# An antibody Fv against a Paenibacillus DUF2642 protein

The target is a DUF2642 domain-containing protein from Paenibacillus: MNQPYAVQPQPIFEVQPFVVQALQSLLGQTLVLETPRGSVSGALKDVKPDHVVVHGTDGNLYFVAVCHIIWIMPVK

The starting Fv, with its heavy and light chains each numbered sequentially: VH: EVQLVQSGAEVKKPGASVKVSCKASGYTFTDYMMHWVRQAPGQGLEWIGYIVPGYDHTTYARKFQGRVTMTADTSTSTVYMELSSLRSEDTAVYYCARSNIFPPRGLEYWGQGTLVTVSS VL: DVQVTQSPSSLSASVGDRVTITCRSSQSIDYDDLDTSLSWYLHKPGKAPQLLIYEISNRASGVPDRFSGSGSGTDFTLTISSLQPEDFATYYCQQESYSSSTFGQGTKVEIK

All structures and binding effects described here are computed, and none has been measured.

## The light-chain edge and the aromatic center

The first mutant, heavy P104L + light D33W, ranks about level with the starting design. Heavy position 104, in CDR-H3, makes no steady target contact as either proline or leucine. In CDR-L1, light D33 forms a salt bridge with target R37, whereas the tryptophan lies against target P36, R37 and H68, and light L34 loses its contact with target H68. The new packing may roughly repay these losses. The starting design remains the current lead.

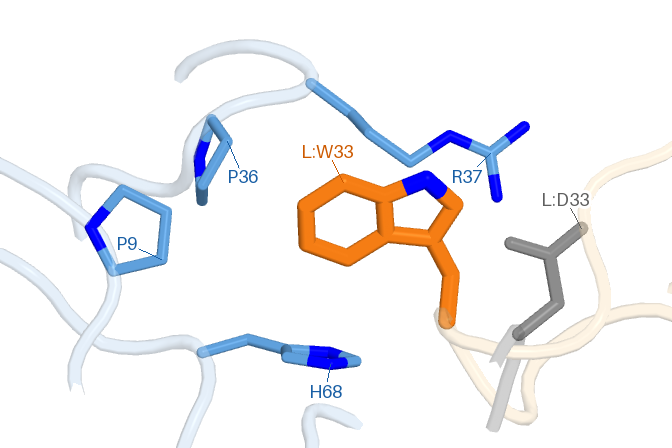
Light D33W is shown with the old side chain in gray, the new one in orange, and target P9, P36, R37 and H68 in blue. In every panel, a dashed line is a polar contact in that particular model; the text goes by what most predictions agree on, which may be fewer bonds.

Heavy H57F + heavy F102G is strongly disfavored by the calculation. In the lead, heavy H57 of CDR-H2 rests on target N60 and L61, while heavy F102 of CDR-H3 spans target D50, H51, F63 and A65. The mutant has no reliable pose. Glycine removes the whole side chain from a broad contact, a plausible cause, although the histidine replacement may contribute.

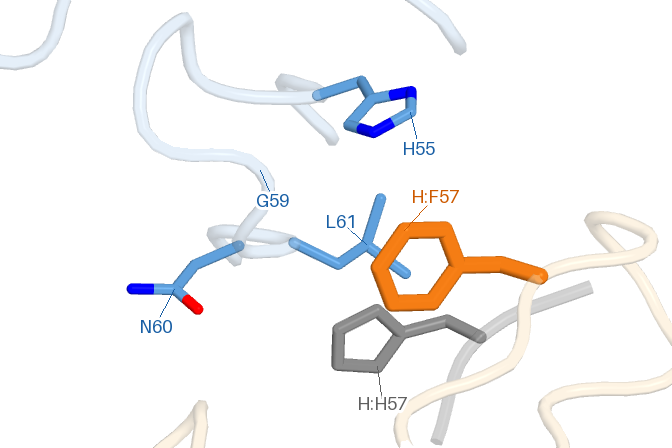
Heavy H57F appears beside target H55, G59, N60 and L61.

With heavy F102S + light Y98R, predicted affinity falls. The serine still touches target H51, F63 and A65 and hydrogen-bonds to the A65 backbone, but no longer reaches D50. In CDR-L3, arginine gives up the contact of light Y98 with target F63. The binder shifts: heavy V52 and H57 meet target F63, heavy I101 meets target H51, and heavy H57 leaves target N60. The new contacts apparently cannot replace the lost aromatic packing.

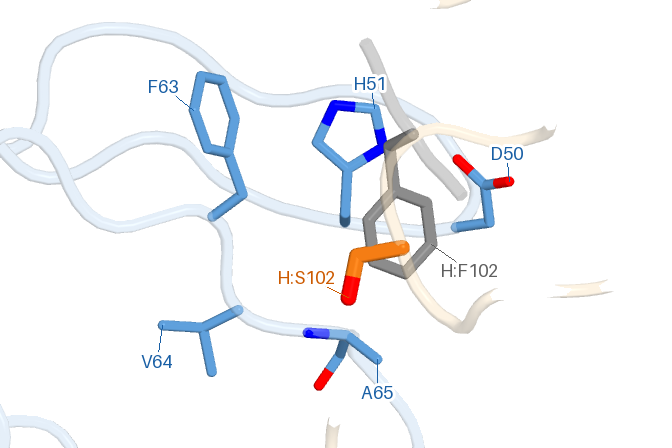
Heavy F102S is drawn with target D50, H51, F63, V64 and A65.

Heavy Y55R + light Y98D comes out far behind in the prediction. Heavy Y55, in CDR-H2, hydrogen-bonds to target D46 and packs against D46, V53, L61 and F63. Arginine could in principle pair with that aspartate, but the mutant cannot be placed with confidence. Both substitutions exchange a ring next to target F63 for a charge, which probably suits this nonpolar patch poorly.

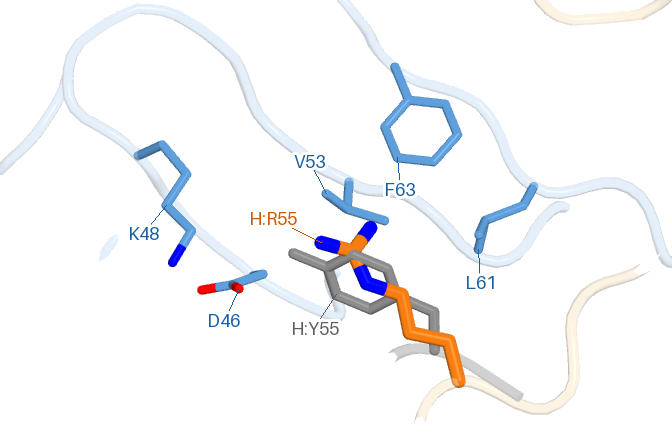
Heavy Y55R is laid onto the earlier pose among target D46, K48, V53, L61 and F63.

Heavy G106P + light D32E + light Y98F ranks much lower and yields no dependable pose. In the lead, heavy G106 has no steady target contact, light D32 only grazes target H68, and light Y98 lies on target F63. The light-chain substitutions preserve charge and ring respectively, so contacts explain little. Proline may distort CDR-H3, or the tyrosine hydroxyl may matter in an unseen way.

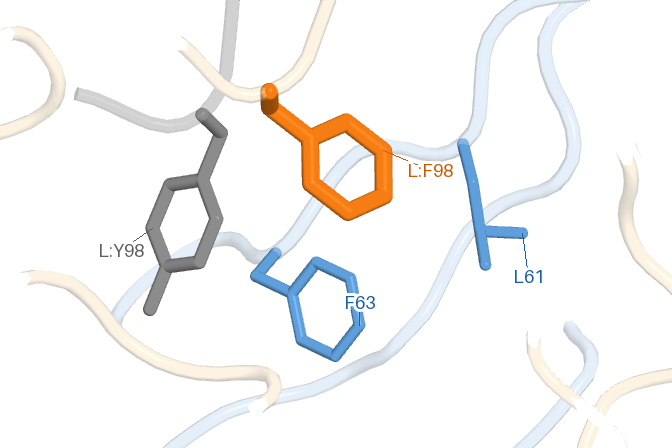
Light Y98F is shown next to target L61 and F63.

For heavy Y55F + heavy H57E + light D32Y, predicted affinity falls sharply. Phenylalanine lacks the hydroxyl with which heavy Y55 can bond to target D46. Glutamate brings a charge to where heavy H57 meets target N60 and L61, and tyrosine adds bulk near target H68. With no trustworthy pose to inspect, any of these could be responsible.

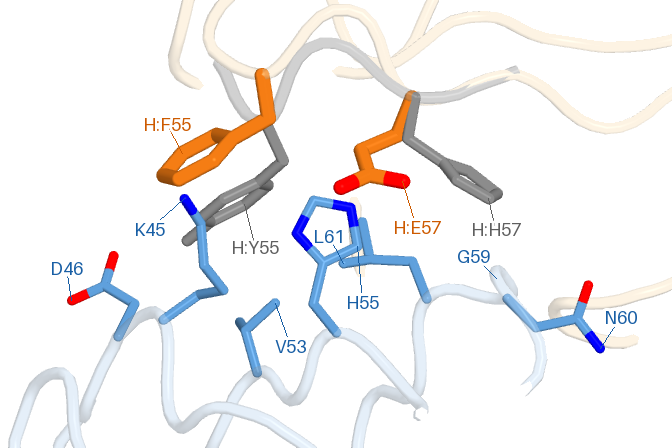
Heavy Y55F + heavy H57E is overlaid on the earlier pose with target K45, D46, V53, H55, G59, N60 and L61.

## The heavy-chain loops over the target strands

Heavy G54E + heavy I101W + light S37T comes out ahead in the prediction. Heavy I101 touches only target F63; tryptophan keeps that contact and both packs against and hydrogen-bonds to target H51, as suits a broad ring with an NH donor. Heavy V52 also gains contact with target L61. Heavy E54 brings a like charge close to target D46, where glycine made no steady contact, and light position 37 stays off the target. The tryptophan is the likeliest contributor, though it is not tested alone. All three substitutions pass into the current lead.

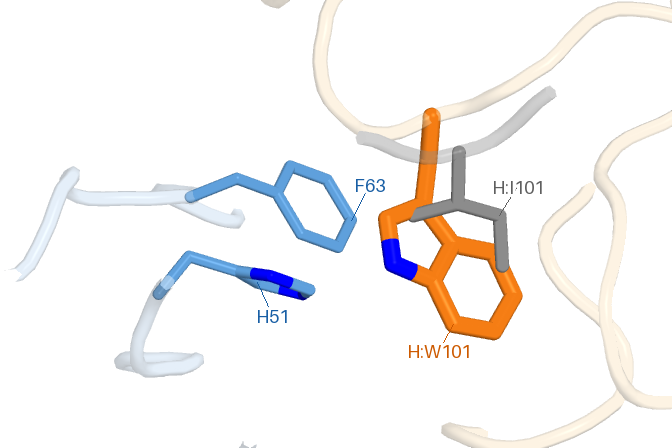
Heavy I101W is seen with target H51 and F63.

Against this lead, heavy F102L + light D35N ranks far lower, and its placement is uncertain. Light D35, salt-bridged to target R37 in the starting design, has no steady contact in the current lead. Suspicion therefore falls more on the leucine, which is hydrophobic but lacks the flat face that heavy F102 presents to target H51 and F63.

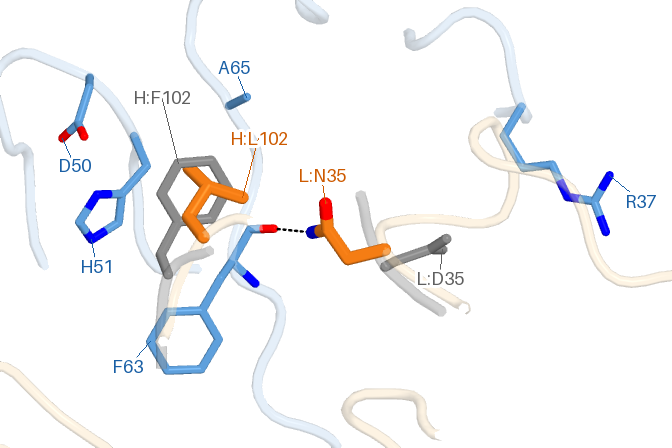
Heavy F102L + light D35N appears with target R37, D50, H51, F63 and A65.

The calculation heavily disfavors the next mutant's combination of heavy Y55R + heavy F102L + light Y98V. Each substitution removes a ring that touches target F63, and the first also takes away the tyrosine that bonds to target D46. No credible pose emerges, consistent with these rings jointly anchoring the Fv.

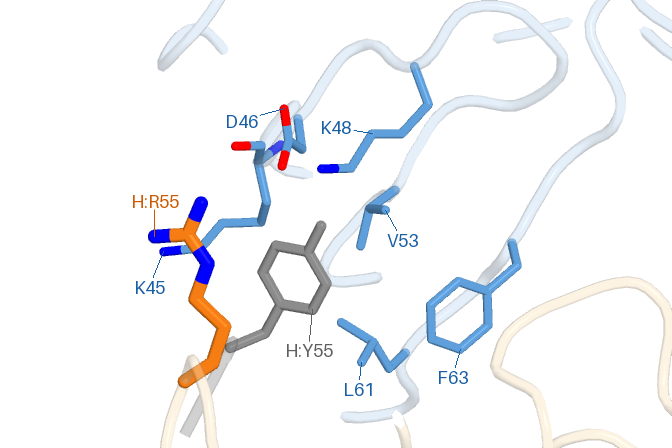
Heavy Y55R is placed on the earlier pose beside target K45, D46, K48, V53, L61 and F63.

Heavy V52M + heavy F102N + light D33Q finishes far behind in the prediction, without a settled pose. Methionine lengthens a side chain already against target L61, asparagine puts a small polar group in place of the ring at target H51 and F63, and glutamine cancels the charge paired with target R37. Their separate costs are unknown.

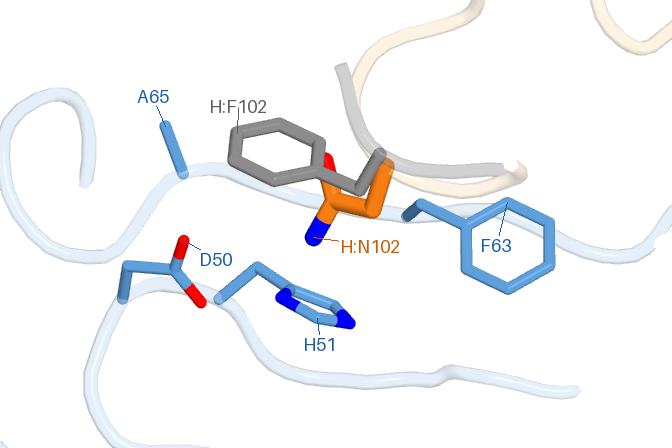
Heavy F102N is superimposed on the earlier pose with target D50, H51, F63 and A65.

With heavy H57F + heavy F102L + heavy P104G, predicted affinity falls steeply. Heavy F57 keeps the histidine's contacts with target N60 and L61, and heavy position 104 stays free of the target, but heavy L102 holds none of the phenylalanine's contacts. In the shifted pose, heavy W101 loses its hydrogen bond to target H51. Heavy M33 reaches target F63, heavy Y55 reaches target K45, and heavy E54 forms a salt bridge with target K48, yet these gains seem insufficient to offset a loosened CDR-H3.

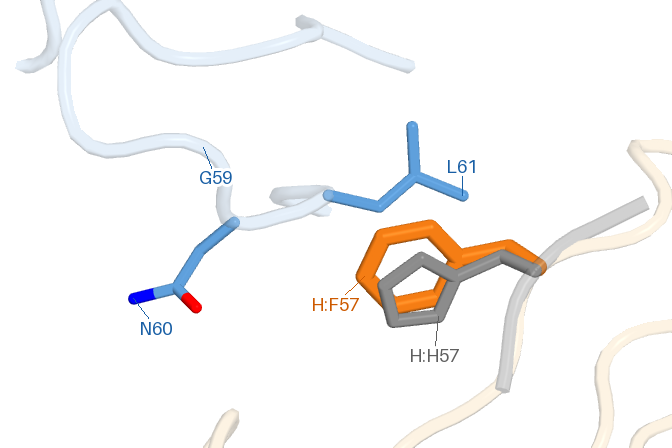
Heavy H57F is shown near target G59, N60 and L61, with the old binder laid onto the new pose.

## The light-chain loops and neighboring CDR-H3

Light T36I + light S99T is favored by the calculation. In CDR-L3, light S99 only brushes target N60, while threonine, with its extra methyl group, packs against target N60 and Y62. In CDR-L1, light position 36 goes from no steady contact to a glancing one with target R37. Either added bit of nonpolar surface could help, and both substitutions join the current lead.

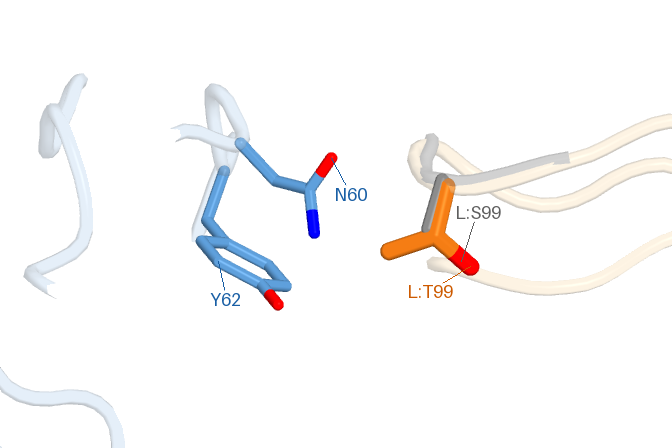
Light S99T is drawn beside target N60 and Y62, with the old binder overlaid on the new pose.

Heavy F102L + heavy E108A + light D33W ranks much lower than the updated lead. Leucine retains target H51 and A65 but loses D50 and F63. Light W33 trades the salt bridge for packing on target T35 and R37, and heavy position 108 has no steady contact in either form. Heavy M33 again finds target F63, and heavy E54 pairs with target K48, apparently without making up for the missing ring.

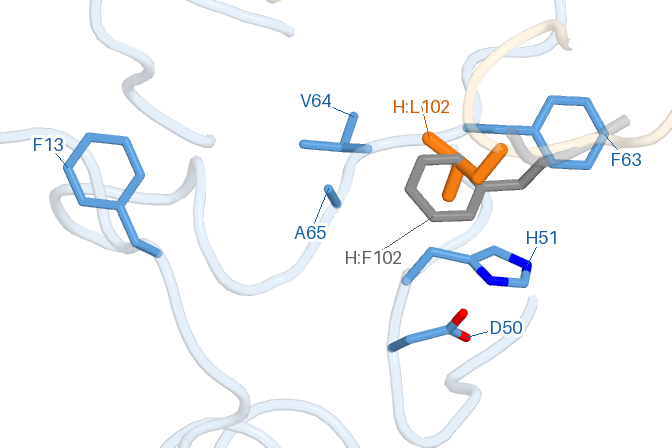
Heavy F102L sits among target F13, D50, H51, F63, V64 and A65.

For heavy F102L + light D33W + light L34G, the fall in predicted affinity is large. This time heavy L102 keeps target H51 and F63 but loses D50 and A65, again covering only part of the phenylalanine's site. Glycine removes the packing of light L34 on target A65 and H68, while light W33 lies on target P36, R37 and H68 in place of the salt bridge. Both chains thus let go of target A65, which may compound the loss.

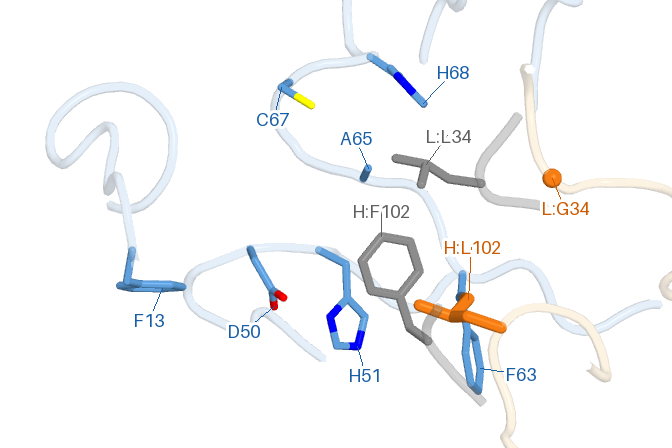
Heavy F102L + light L34G is displayed with target F13, D50, H51, F63, A65, C67 and H68.

Heavy W101L + heavy F102K + light N58D is strongly disfavored by the calculation and has no well-defined pose. Leucine cannot supply the tryptophan's hydrogen bond to target H51, and lysine is a flexible, charged substitute for a ring, even with target D50 nearby. Light N58, in CDR-L2, makes no steady contact, so the CDR-H3 pair is the more probable cause.

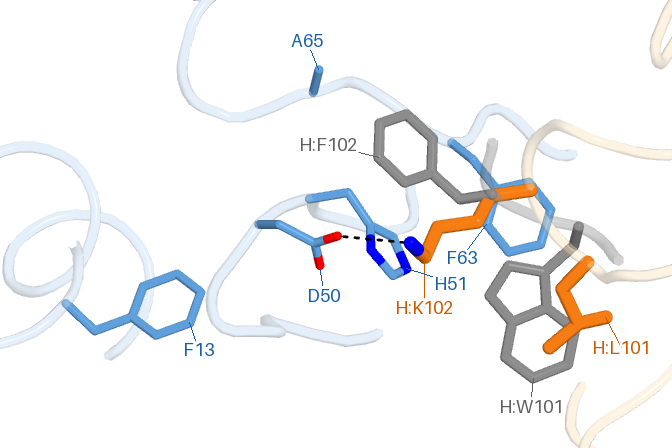
Heavy W101L + heavy F102K is pictured with target F13, D50, H51, F63 and A65.

Heavy F102L + light L34G, now with light D33 intact, comes out far behind in the prediction. No reliable pose is found once these side chains, both touching target A65 in the lead, are reduced. The pair evidently does not need light D33W to produce a large predicted loss.

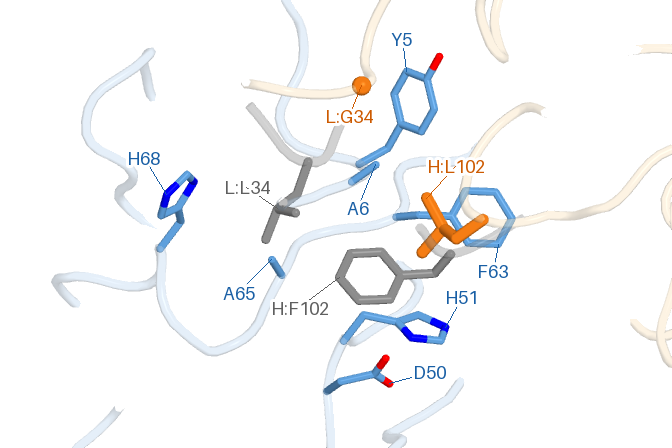
Heavy F102L + light L34G is shown among target Y5, A6, D50, H51, F63, A65 and H68.

With heavy N100E + heavy L107F + light D33W, predicted affinity rises, and the mutant becomes the current lead. Light W33 exchanges the salt bridge for packing against target R37, and both it and light D32 gain backbone hydrogen bonds with target H68. Light T99 loses target Y62. Neither heavy position contacts the target steadily before or after, though they might shape CDR-H3. Since light D33W also occurs in level and lower-ranking mutants, it cannot take the credit alone.

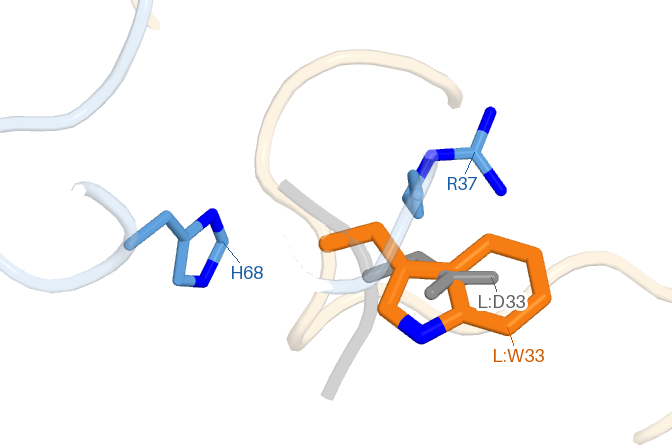
Light D33W appears beside target R37 and H68.

## The interface as a whole

This last lead is the best design overall and ranks far higher than the start, with moderate confidence in its predicted interface. It carries heavy G54E + N100E + I101W + L107F and light D33W + T36I + S37T + S99T.

Its sequence is: VH: EVQLVQSGAEVKKPGASVKVSCKASGYTFTDYMMHWVRQAPGQGLEWIGYIVPEYDHTTYARKFQGRVTMTADTSTSTVYMELSSLRSEDTAVYYCARSEWFPPRGFEYWGQGTLVTVSS VL: DVQVTQSPSSLSASVGDRVTITCRSSQSIDYDWLDITLSWYLHKPGKAPQLLIYEISNRASGVPDRFSGSGSGTDFTLTISSLQPEDFATYYCQQESYTSSTFGQGTKVEIK

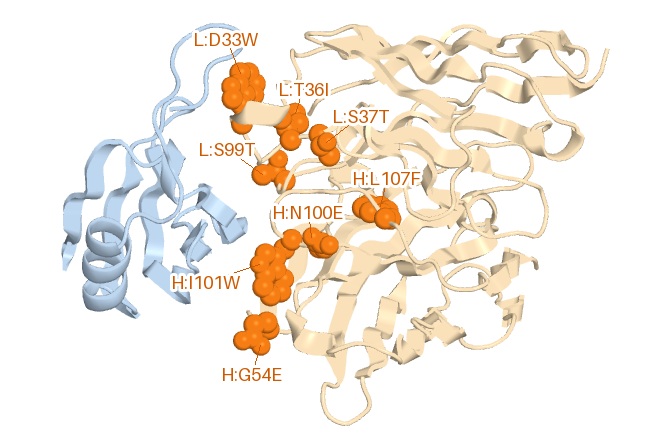
The final complex shows the target in pale blue, the binder in pale orange, and the side chains that differ from the start as orange spheres.

The predictions favor an aromatic cluster around target F63. It consists of phenylalanine at heavy 102, spanning target D50, H51 and A65; tryptophan at heavy 101, bonding to target H51; tyrosine at heavy 55, bonding to target D46 while covering V53 and L61; and tyrosine at light 98. Heavy V52 and H57 extend this surface over target L61.

At the edge, the favored design places light W33 and an acidic light D35 against target R37, with the D35 salt bridge present again, while light L34 and backbone hydrogen bonds hold target H68. Isoleucine at light 36 and threonine at light 99 are favored as a pair.

The predictions argue against shrinking or charging the central rings, or cutting light L34 back to glycine. Every mutant that alters heavy Y55, heavy F102 or light Y98 ranks lower, even with a conservative replacement. Because substitutions always come in combination, the case is stronger for preserving the cluster than for any single member.